# Shaping a minibinder against a Blautia YhcH/YjgK/YiaL protein

A positively charged arginine reaches out from a loop of the target, a YhcH/YjgK/YiaL family protein from Blautia. The surrounding site mixes loops and strands, and a helical minibinder of 67 residues lies across it. All structures and binding effects described here come from computation, and none has been measured.

Target sequence: MIADKITNIKKYLVLKPYADSILDFIERDEQENLEDGRYELDGDRVFALVQSYHTKDISEGQVEAHQLYADLQYIVKGEEYIYWSLLDELELKEDRHPQADIAFYDGKNVKNRNLLKEGMFGFYFPTDGHMPCISVKESLPMKKIVFKIHCDCVEI

Starting binder: MSEAELAAEIALNRHYASGLGPLEEAVEAMRRLRREDPEAFERIMALLRRHLPKLYSRLAKRVYGGQ

Modelled complex:
């Protein structure tokens, strides 16, 4: 798991190959205010999900992980907690593979979190369980870009 | 959960969470859910309306607007 300002993205060797594409897309969104949806950066290898939502109480949160893609979650507007834990510390609840690249885990003991604000990102490897979209104080409107980076593109 | 609810959750997860499925798959799965398990349909739509209002609006337009 990585949490930092997007301006520091290039200091991470694992992110360096995609950093310019990610920064260019963020700049495009700053100029155009892109609609929610999927945008390809490099076909299915690297793509962006532009998402608008309201944050939720932790009691409504689910711990999730992905097998095919790593997540780089960039906060465009708003703030949230993203809780996280290594998957080997978690009990699997529901697995939606192979059709959906997601599985859900029991999160009752997950205590690690980052406060992510506008201009920050969280990066989650396939081995990082994460519970995103959690309210800091109250439910707030958010804009986030989730960059999906195929695991073949991530050297771990 | 019912077969229709599982199919709807998979289609929603494919579209929104993983970005690997088109909106039309989620629309069709929600139409099936509405017919086969209307209580689960209402519960899922209420959750979407509260937390994912843009996705809710796109689905609602297609699911209710096709009536």
């Amino acid at each position: 798991m990585i949490a930092d300002k997007i301006t520091n993205i290039k200091k991470y060797l694992v992110l360096k190959p995609y950093a310019d594409s990610i920064l260019d897309f963020i700049e495009r969104d700053e100029q155009e205010n892109l609609e929610d949806g999927r945008y390809e950066l490099d076909g299915d290898r690297v793509f962006a999900l532009v998402q608008s939502y309201h944050t939720k109480d932790i009691s409504e949160g689910q711990v999730e992980a992905h097998q095919l893609y790593a997540d780089l979650q960039y906060i465009v507007k708003g703030e949230e907690y993203i809780y996280w834990s290594l998957l080997d510390e978690l009990e699997l609840k529901e697995d939606r593979h192979p059709q959906a690249d997601i599985a859900f885990y029991d999160g009752k003991n997950v205590k690690n979190r980052n406060l992510l604000k506008e201009g920050m990102f969280g990066f989650y490897f396939p081995t990082d369980g994460h519970m995103p979209c959690i309210s800091v104080k109250e439910s707030l409107p958010m804009k986030k870009i989730v960059f999906k980076i195929h695991c073949d593109c991530v050297e771990i | 959960m019912s077969e229709a609810e599982l199919a709807a959750e998979i289609a929603l997860n494919r579209h929104y969470a993983s970005g690997l499925g088109p909106l039309e798959e989620a629309v069709e799965a929600m139409r099936r859910l509405r017919r086969e398990d209307p209580e689960a349909f209402e519960r899922i739509m209420a959750l979407l309306r509260r937390h994912l209002p843009k996705l809710y609006s796109r689905l609602a337009k297609r699911v209710y607007g096709g009536q």

Every swap is made in the binder, and each mutant is built on and compared with the incumbent, the best design so far.

## 1. Position 9

What happens on changing glutamate 9 to arginine? Glu9, on the binder's first helix, forms a salt bridge with target Arg96 but lies near the like-charged target Glu94.

The swap is predicted to destabilize the complex severely, leaving no reliable binding arrangement. Repulsion from the target's arginine probably outweighs any attraction to its glutamate.

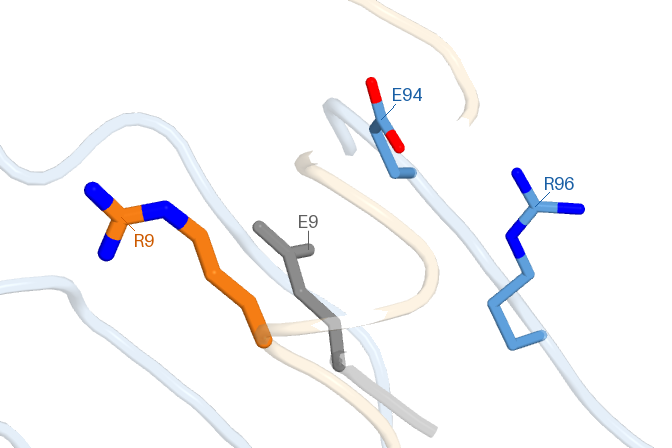
Glutamate 9 (gray) to arginine (orange), with target Glu94 and Arg96 in blue. Each close-up shows one of several predicted models, with close polar atoms joined by dashes; some don't hold up in repeat predictions, and the text doesn't count them.

## 2. Position 10

Binder Ile10 rests against target Gln99, so what does isoleucine 10 to glutamine do?

The modelled interface deteriorates. The glutamine only grazes target Arg96, Gln99 and Ala100, suggesting that a nonpolar side chain fits this loop better. Farther away, binder His51 trades its hydrogen bond to target Glu60 for one to the backbone of target His54.

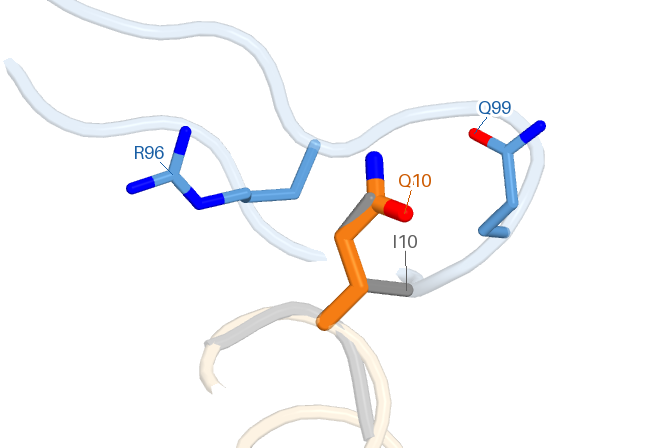
Isoleucine 10 to glutamine, beside target Arg96 and Gln99.

## 3. Position 18

How does serine 18 to glutamine fare, given that the serine only brushes target residues such as Ala100, Asp101 and Lys148?

It comes out behind in the prediction. The glutamine presses against target Ala100 and Asp101 and hydrogen-bonds to the latter's backbone, but binder Ala17 loses its backbone hydrogen bond to target Lys148. The longer side chain may nudge the end of the first helix aside.

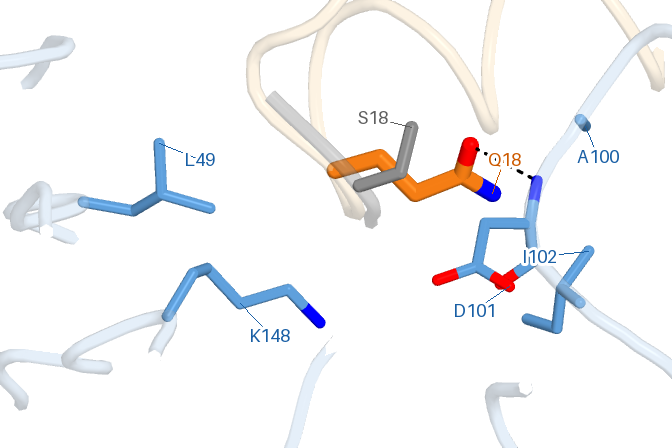
Serine 18 to glutamine, among target Leu49, Ala100, Asp101, Ile102 and Lys148.

## 4. Position 16

What follows from tyrosine 16 to leucine? This first-helix tyrosine lies against target Gln51 and hydrogen-bonds to it through the backbone.

The modelled interface deteriorates sharply, and the binder has no dependable placement. Leucine offers the same backbone, so the missing aromatic side chain is the likely cause.

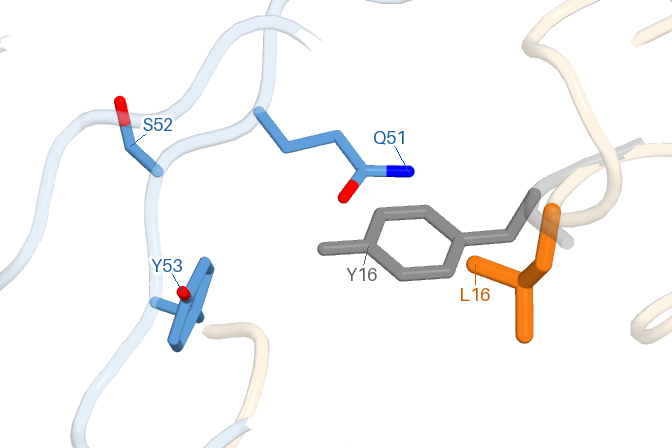
Tyrosine 16 to leucine, overlaid on the incumbent's pose near target Gln51, Ser52 and Tyr53.

## 5. Position 52

What about leucine 52 to isoleucine, in the loop between the third and fourth helices, where the leucine leans on target Tyr53?

This swap is predicted to stabilize the complex and is carried forward. The isoleucine makes only glancing contact with target Ser52 and Tyr53, so the contacts do not explain the gain.

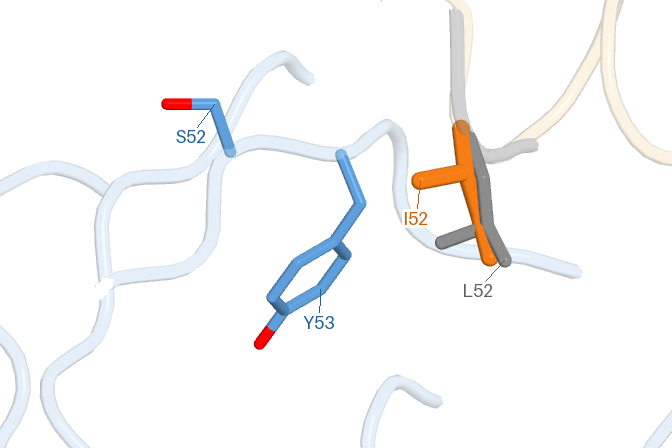
Leucine 52 to isoleucine, next to target Ser52 and Tyr53.

## 6. Positions 9, 13 and 53

How do glutamate 9 to lysine, asparagine 13 to tyrosine and proline 53 to isoleucine fare together? Binder Glu9 and Asn13 both bond to target Arg96, the asparagine also touches target Ile102, and the proline sits against target His54.

The mutant falls far behind in the prediction, with no convincing docked position. Charge reversal at position 9 is a plausible cause, as in mutant 1, but the swaps cannot be separated.

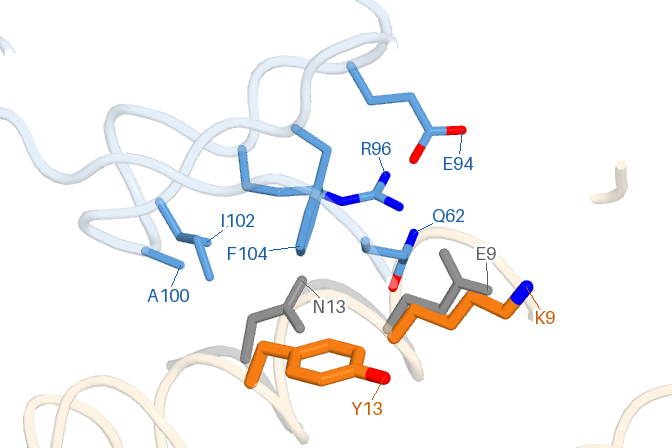
Asparagine 13 to tyrosine and glutamate 9 to lysine, overlaid on the incumbent's pose near target Glu94, Arg96, Ile102 and Phe104.

## 7. Positions 13, 14 and 17

What comes of combining asparagine 13 to glutamine, arginine 14 to tyrosine and alanine 17 to asparagine? Binder Asn13 meets target Arg96 and Ile102. Binder Arg14 lies along target Gln99 and Ala100, hydrogen-bonding to the former's backbone, while the alanine skims target Leu49, Ile102 and Lys148.

Together they are predicted to destabilize the complex greatly. Positions 13 and 14 keep their packing but lose their hydrogen bonds, the new asparagine makes little contact, and binder Tyr16 loses its backbone bond to target Gln51. These losses probably matter, though no single swap can be blamed.

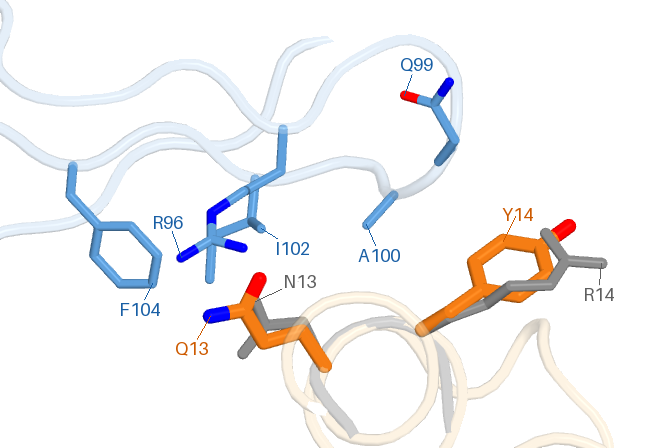
Asparagine 13 to glutamine and arginine 14 to tyrosine, with target Arg96, Gln99, Ala100 and Ile102.

## 8. Position 52

With binder Ile52 scarcely reaching target Ser52 and Tyr53, what does isoleucine 52 to phenylalanine bring?

The modelled interface deteriorates badly, although the ring settles against target Tyr53. Leucine also made that contact and ranked below isoleucine, so a shape that suits the binder's own loop may count for more.

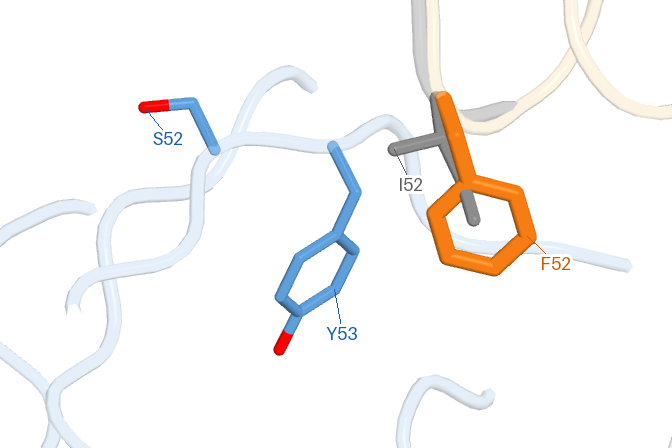
Isoleucine 52 to phenylalanine, beside target Ser52 and Tyr53.

## 9. Position 54

What is the effect of lysine 54 to valine? This fourth-helix lysine touches target Ser52 and forms a salt bridge with target Asp36.

The mutant comes out ahead in the prediction and becomes the incumbent. Valine gives up the bridge but still rests on target Asp36. An exposed salt bridge can be worth little, and a compact side chain may lose less freedom on binding.

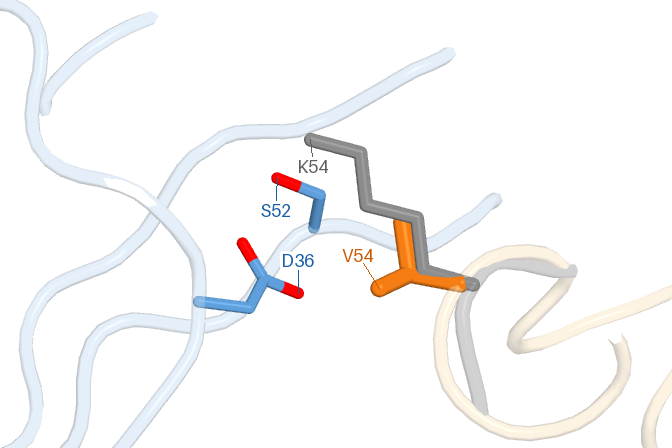
Lysine 54 to valine, with target Asp36 and Ser52.

## 10. Position 10

How does isoleucine 10 to glutamate play out, where the isoleucine still meets target Gln99?

It is predicted to destabilize the complex strongly. The glutamate hardly engages the target loop, and binder Leu6 and Asn13 lose their packing and hydrogen bond, respectively, with target Arg96. As with glutamine, the missing nonpolar surface seems to matter.

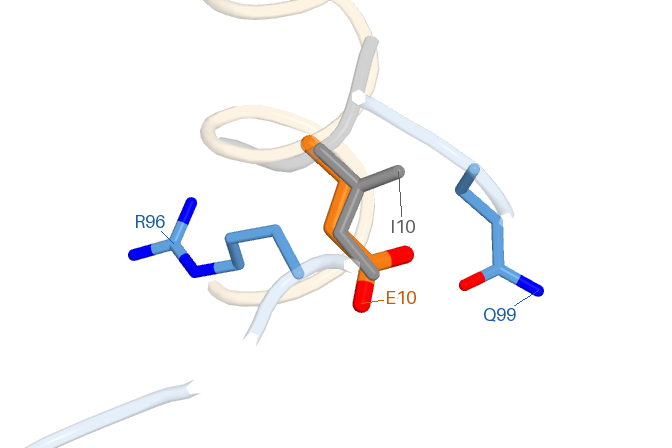
Isoleucine 10 to glutamate, near target Arg96 and Gln99.

## 11. Position 51

What does histidine 51 to tyrosine change? At the end of the third helix, the histidine pairs backbone to backbone with target His54, touches target Lys56 and hydrogen-bonds to target Glu60.

The prediction is about level, and the incumbent stays. Tyrosine keeps those interactions and adds packing against target His54, Thr55 and Glu60, apparently to little benefit.

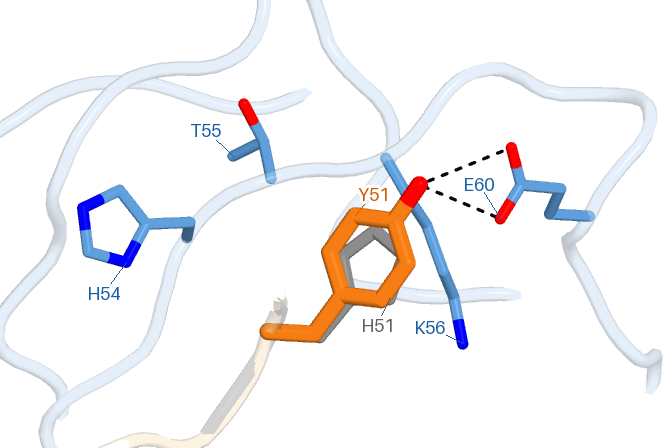
Histidine 51 to tyrosine, alongside target His54, Thr55, Lys56 and Glu60.

## 12. Position 51

And histidine 51 to glutamine, starting from the same contacts with target His54, Lys56 and Glu60?

The modelled interface holds roughly steady, so histidine remains. Glutamine reproduces its contacts, which suggests that a ring is unnecessary here.

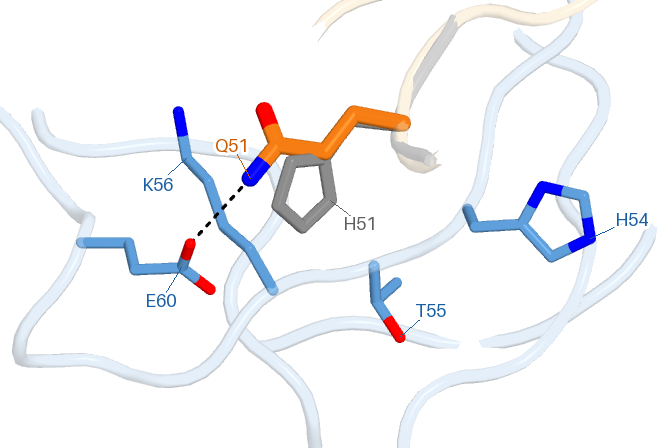
Histidine 51 to glutamine, with target His54, Thr55, Lys56 and Glu60.

## 13. Positions 13, 18 and 57

What results from asparagine 13 to aspartate, serine 18 to asparagine and serine 57 to alanine? Binder Asn13 hydrogen-bonds to target Arg96 and touches target Ile102. Binder Ser18 has only faint contacts, and binder Ser57 has no consistent ones.

The modelled interface improves, and all three swaps are carried forward. The aspartate keeps the packing and forms a salt bridge with target Arg96, against which binder Glu9 now lies in place of binder Leu6. The new asparagine meets target Asp101 and hydrogen-bonds to its backbone, while the alanine stays off the interface. The polar contacts may help, as may alanine's preference for helices, but no swap is tested alone.

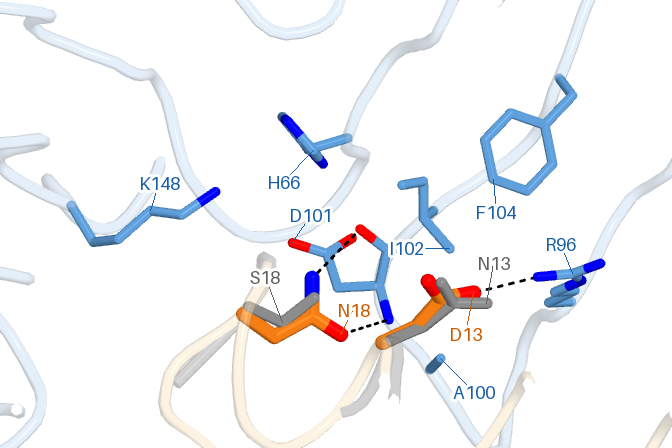
Serine 18 to asparagine and asparagine 13 to aspartate, among target Arg96, Asp101, Ile102 and Lys148.

## 14. Position 51

How does histidine 51 to phenylalanine compare? The histidine now touches target Tyr53 and Lys56, and both its backbone and side chain bond to the backbone of target His54.

Predicted stability is essentially unchanged, and the incumbent stands. Phenylalanine keeps the backbone pairing and lies against target Thr55, Lys56 and Glu60. Every residue tried here shares that pairing, which may explain the tolerance.

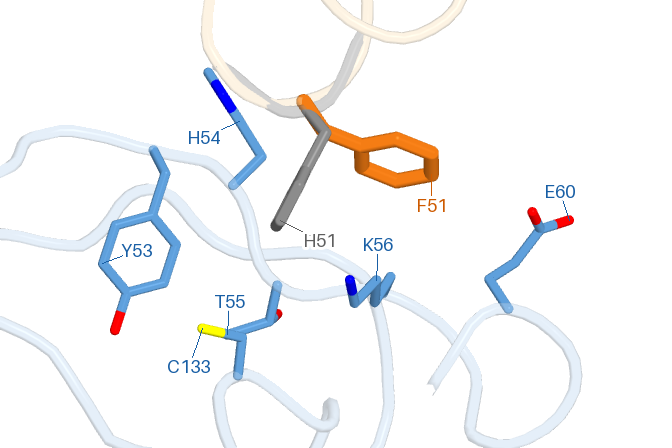
Histidine 51 to phenylalanine, near target Tyr53, His54, Thr55, Lys56 and Glu60.

## 15. Position 13

Binder Asp13 bridges to target Arg96 and touches target Ile102, so what does aspartate 13 to tyrosine do?

It comes out about even in the prediction, and aspartate stays. Tyrosine loses the bridge but covers target Ile102 and Phe104, so packing may compensate. This also makes it a less likely culprit in mutant 6.

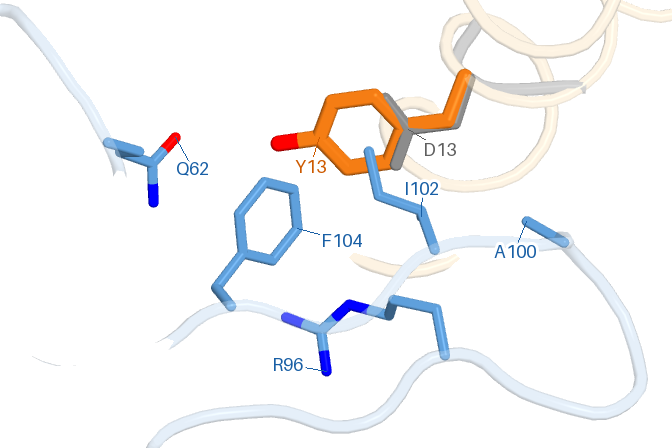
Aspartate 13 to tyrosine, beside target Arg96, Ile102 and Phe104.

## 16. Positions 20, 54 and 58

What happens with leucine 20 to phenylalanine, valine 54 to methionine and arginine 58 to proline? The leucine, in a loop, nestles against target Phe47 and Tyr69. The valine and arginine rest on target Asp36, whose backbone takes a hydrogen bond from the arginine.

The modelled interface deteriorates drastically, and no trustworthy arrangement emerges. Proline could disrupt the fourth helix, or phenylalanine could crowd the aromatic patch, but the individual effects are unknown.

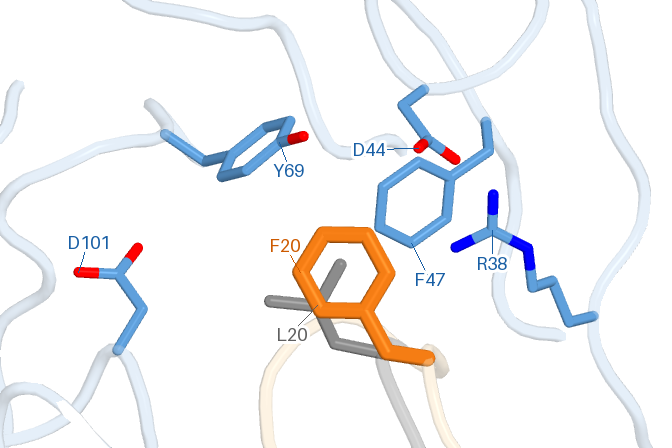
Leucine 20 to phenylalanine, among target Arg38, Asp44, Phe47, Tyr69 and Asp101.

## 17. Positions 13, 14 and 16

Where do aspartate 13 to glutamine, arginine 14 to leucine and tyrosine 16 to aspartate lead? The original residues bond to target Arg96, Gln99 and Gln51, respectively, and each also provides packing.

This mutant lands far behind in the prediction, with its placement unresolved. Losing the tyrosine might suffice, judging from mutant 4, though the other swaps could contribute.

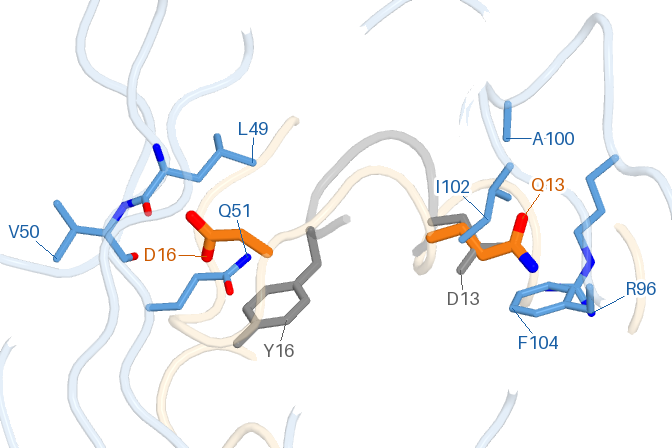
Tyrosine 16 to aspartate and aspartate 13 to glutamine, overlaid on the incumbent's pose near target Gln51, Arg96 and Ile102.

## 18. Position 19

What does glycine 19 to leucine do just past the first helix, where the glycine's backbone hydrogen-bonds to target Arg38?

The swap is predicted to destabilize the complex heavily, leaving the binder without a clear position. The turn may need glycine's unusual backbone angles, or there may be no room for a side chain.

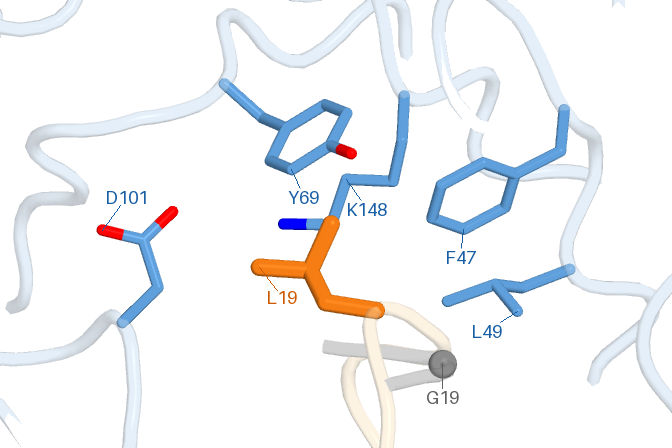
Glycine 19 to leucine, overlaid on the incumbent's pose near target Phe47, Leu49, Tyr69, Asp101 and Lys148.

## Which design ranks highest?

Mutant 13 is the best overall, far ahead of the start in the prediction. It differs by carrying Asp13, Asn18, Ile52, Val54 and Ala57.

Final binder: MSEAELAAEIALDRHYANGLGPLEEAVEAMRRLRREDPEAFERIMALLRRHIPVLYARLAKRVYGGQ

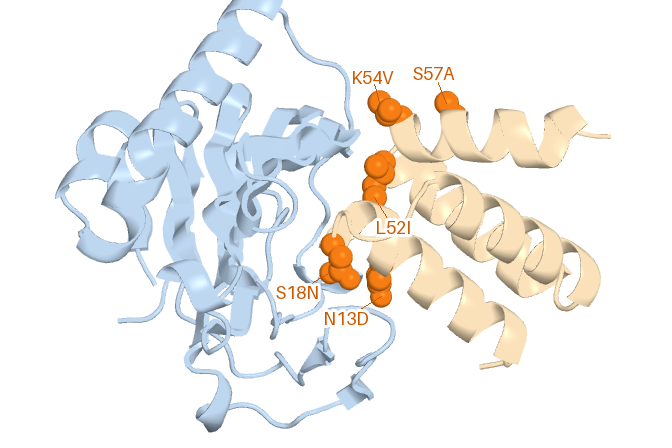
The final complex, with the target pale blue, the binder pale orange and side chains that differ from the start as orange spheres.

## What does this target want from a binder?

The predictions favor a first helix that offers acidic Glu9 to target Arg96, nonpolar Ile10 to target Gln99 and aromatic Tyr16 to target Gln51, followed by Gly19 in the turn. Position 13 can use either aspartate's charge or tyrosine's packing. At position 18, asparagine belongs to a favored combination, whereas glutamine alone falls behind. Binder Arg14 and Arg58 bond to the target's backbone and binder Leu20 covers an aromatic patch, though these are tested only in groups.

Across the site, the predictions favor compact, branched side chains at binder positions 52 and 54, while position 51 accepts varied residues that keep its backbone pairing with target His54. They argue against positive charge at 9, polar replacements at 10, losing the ring at 16, bulk at 19 and phenylalanine at 52.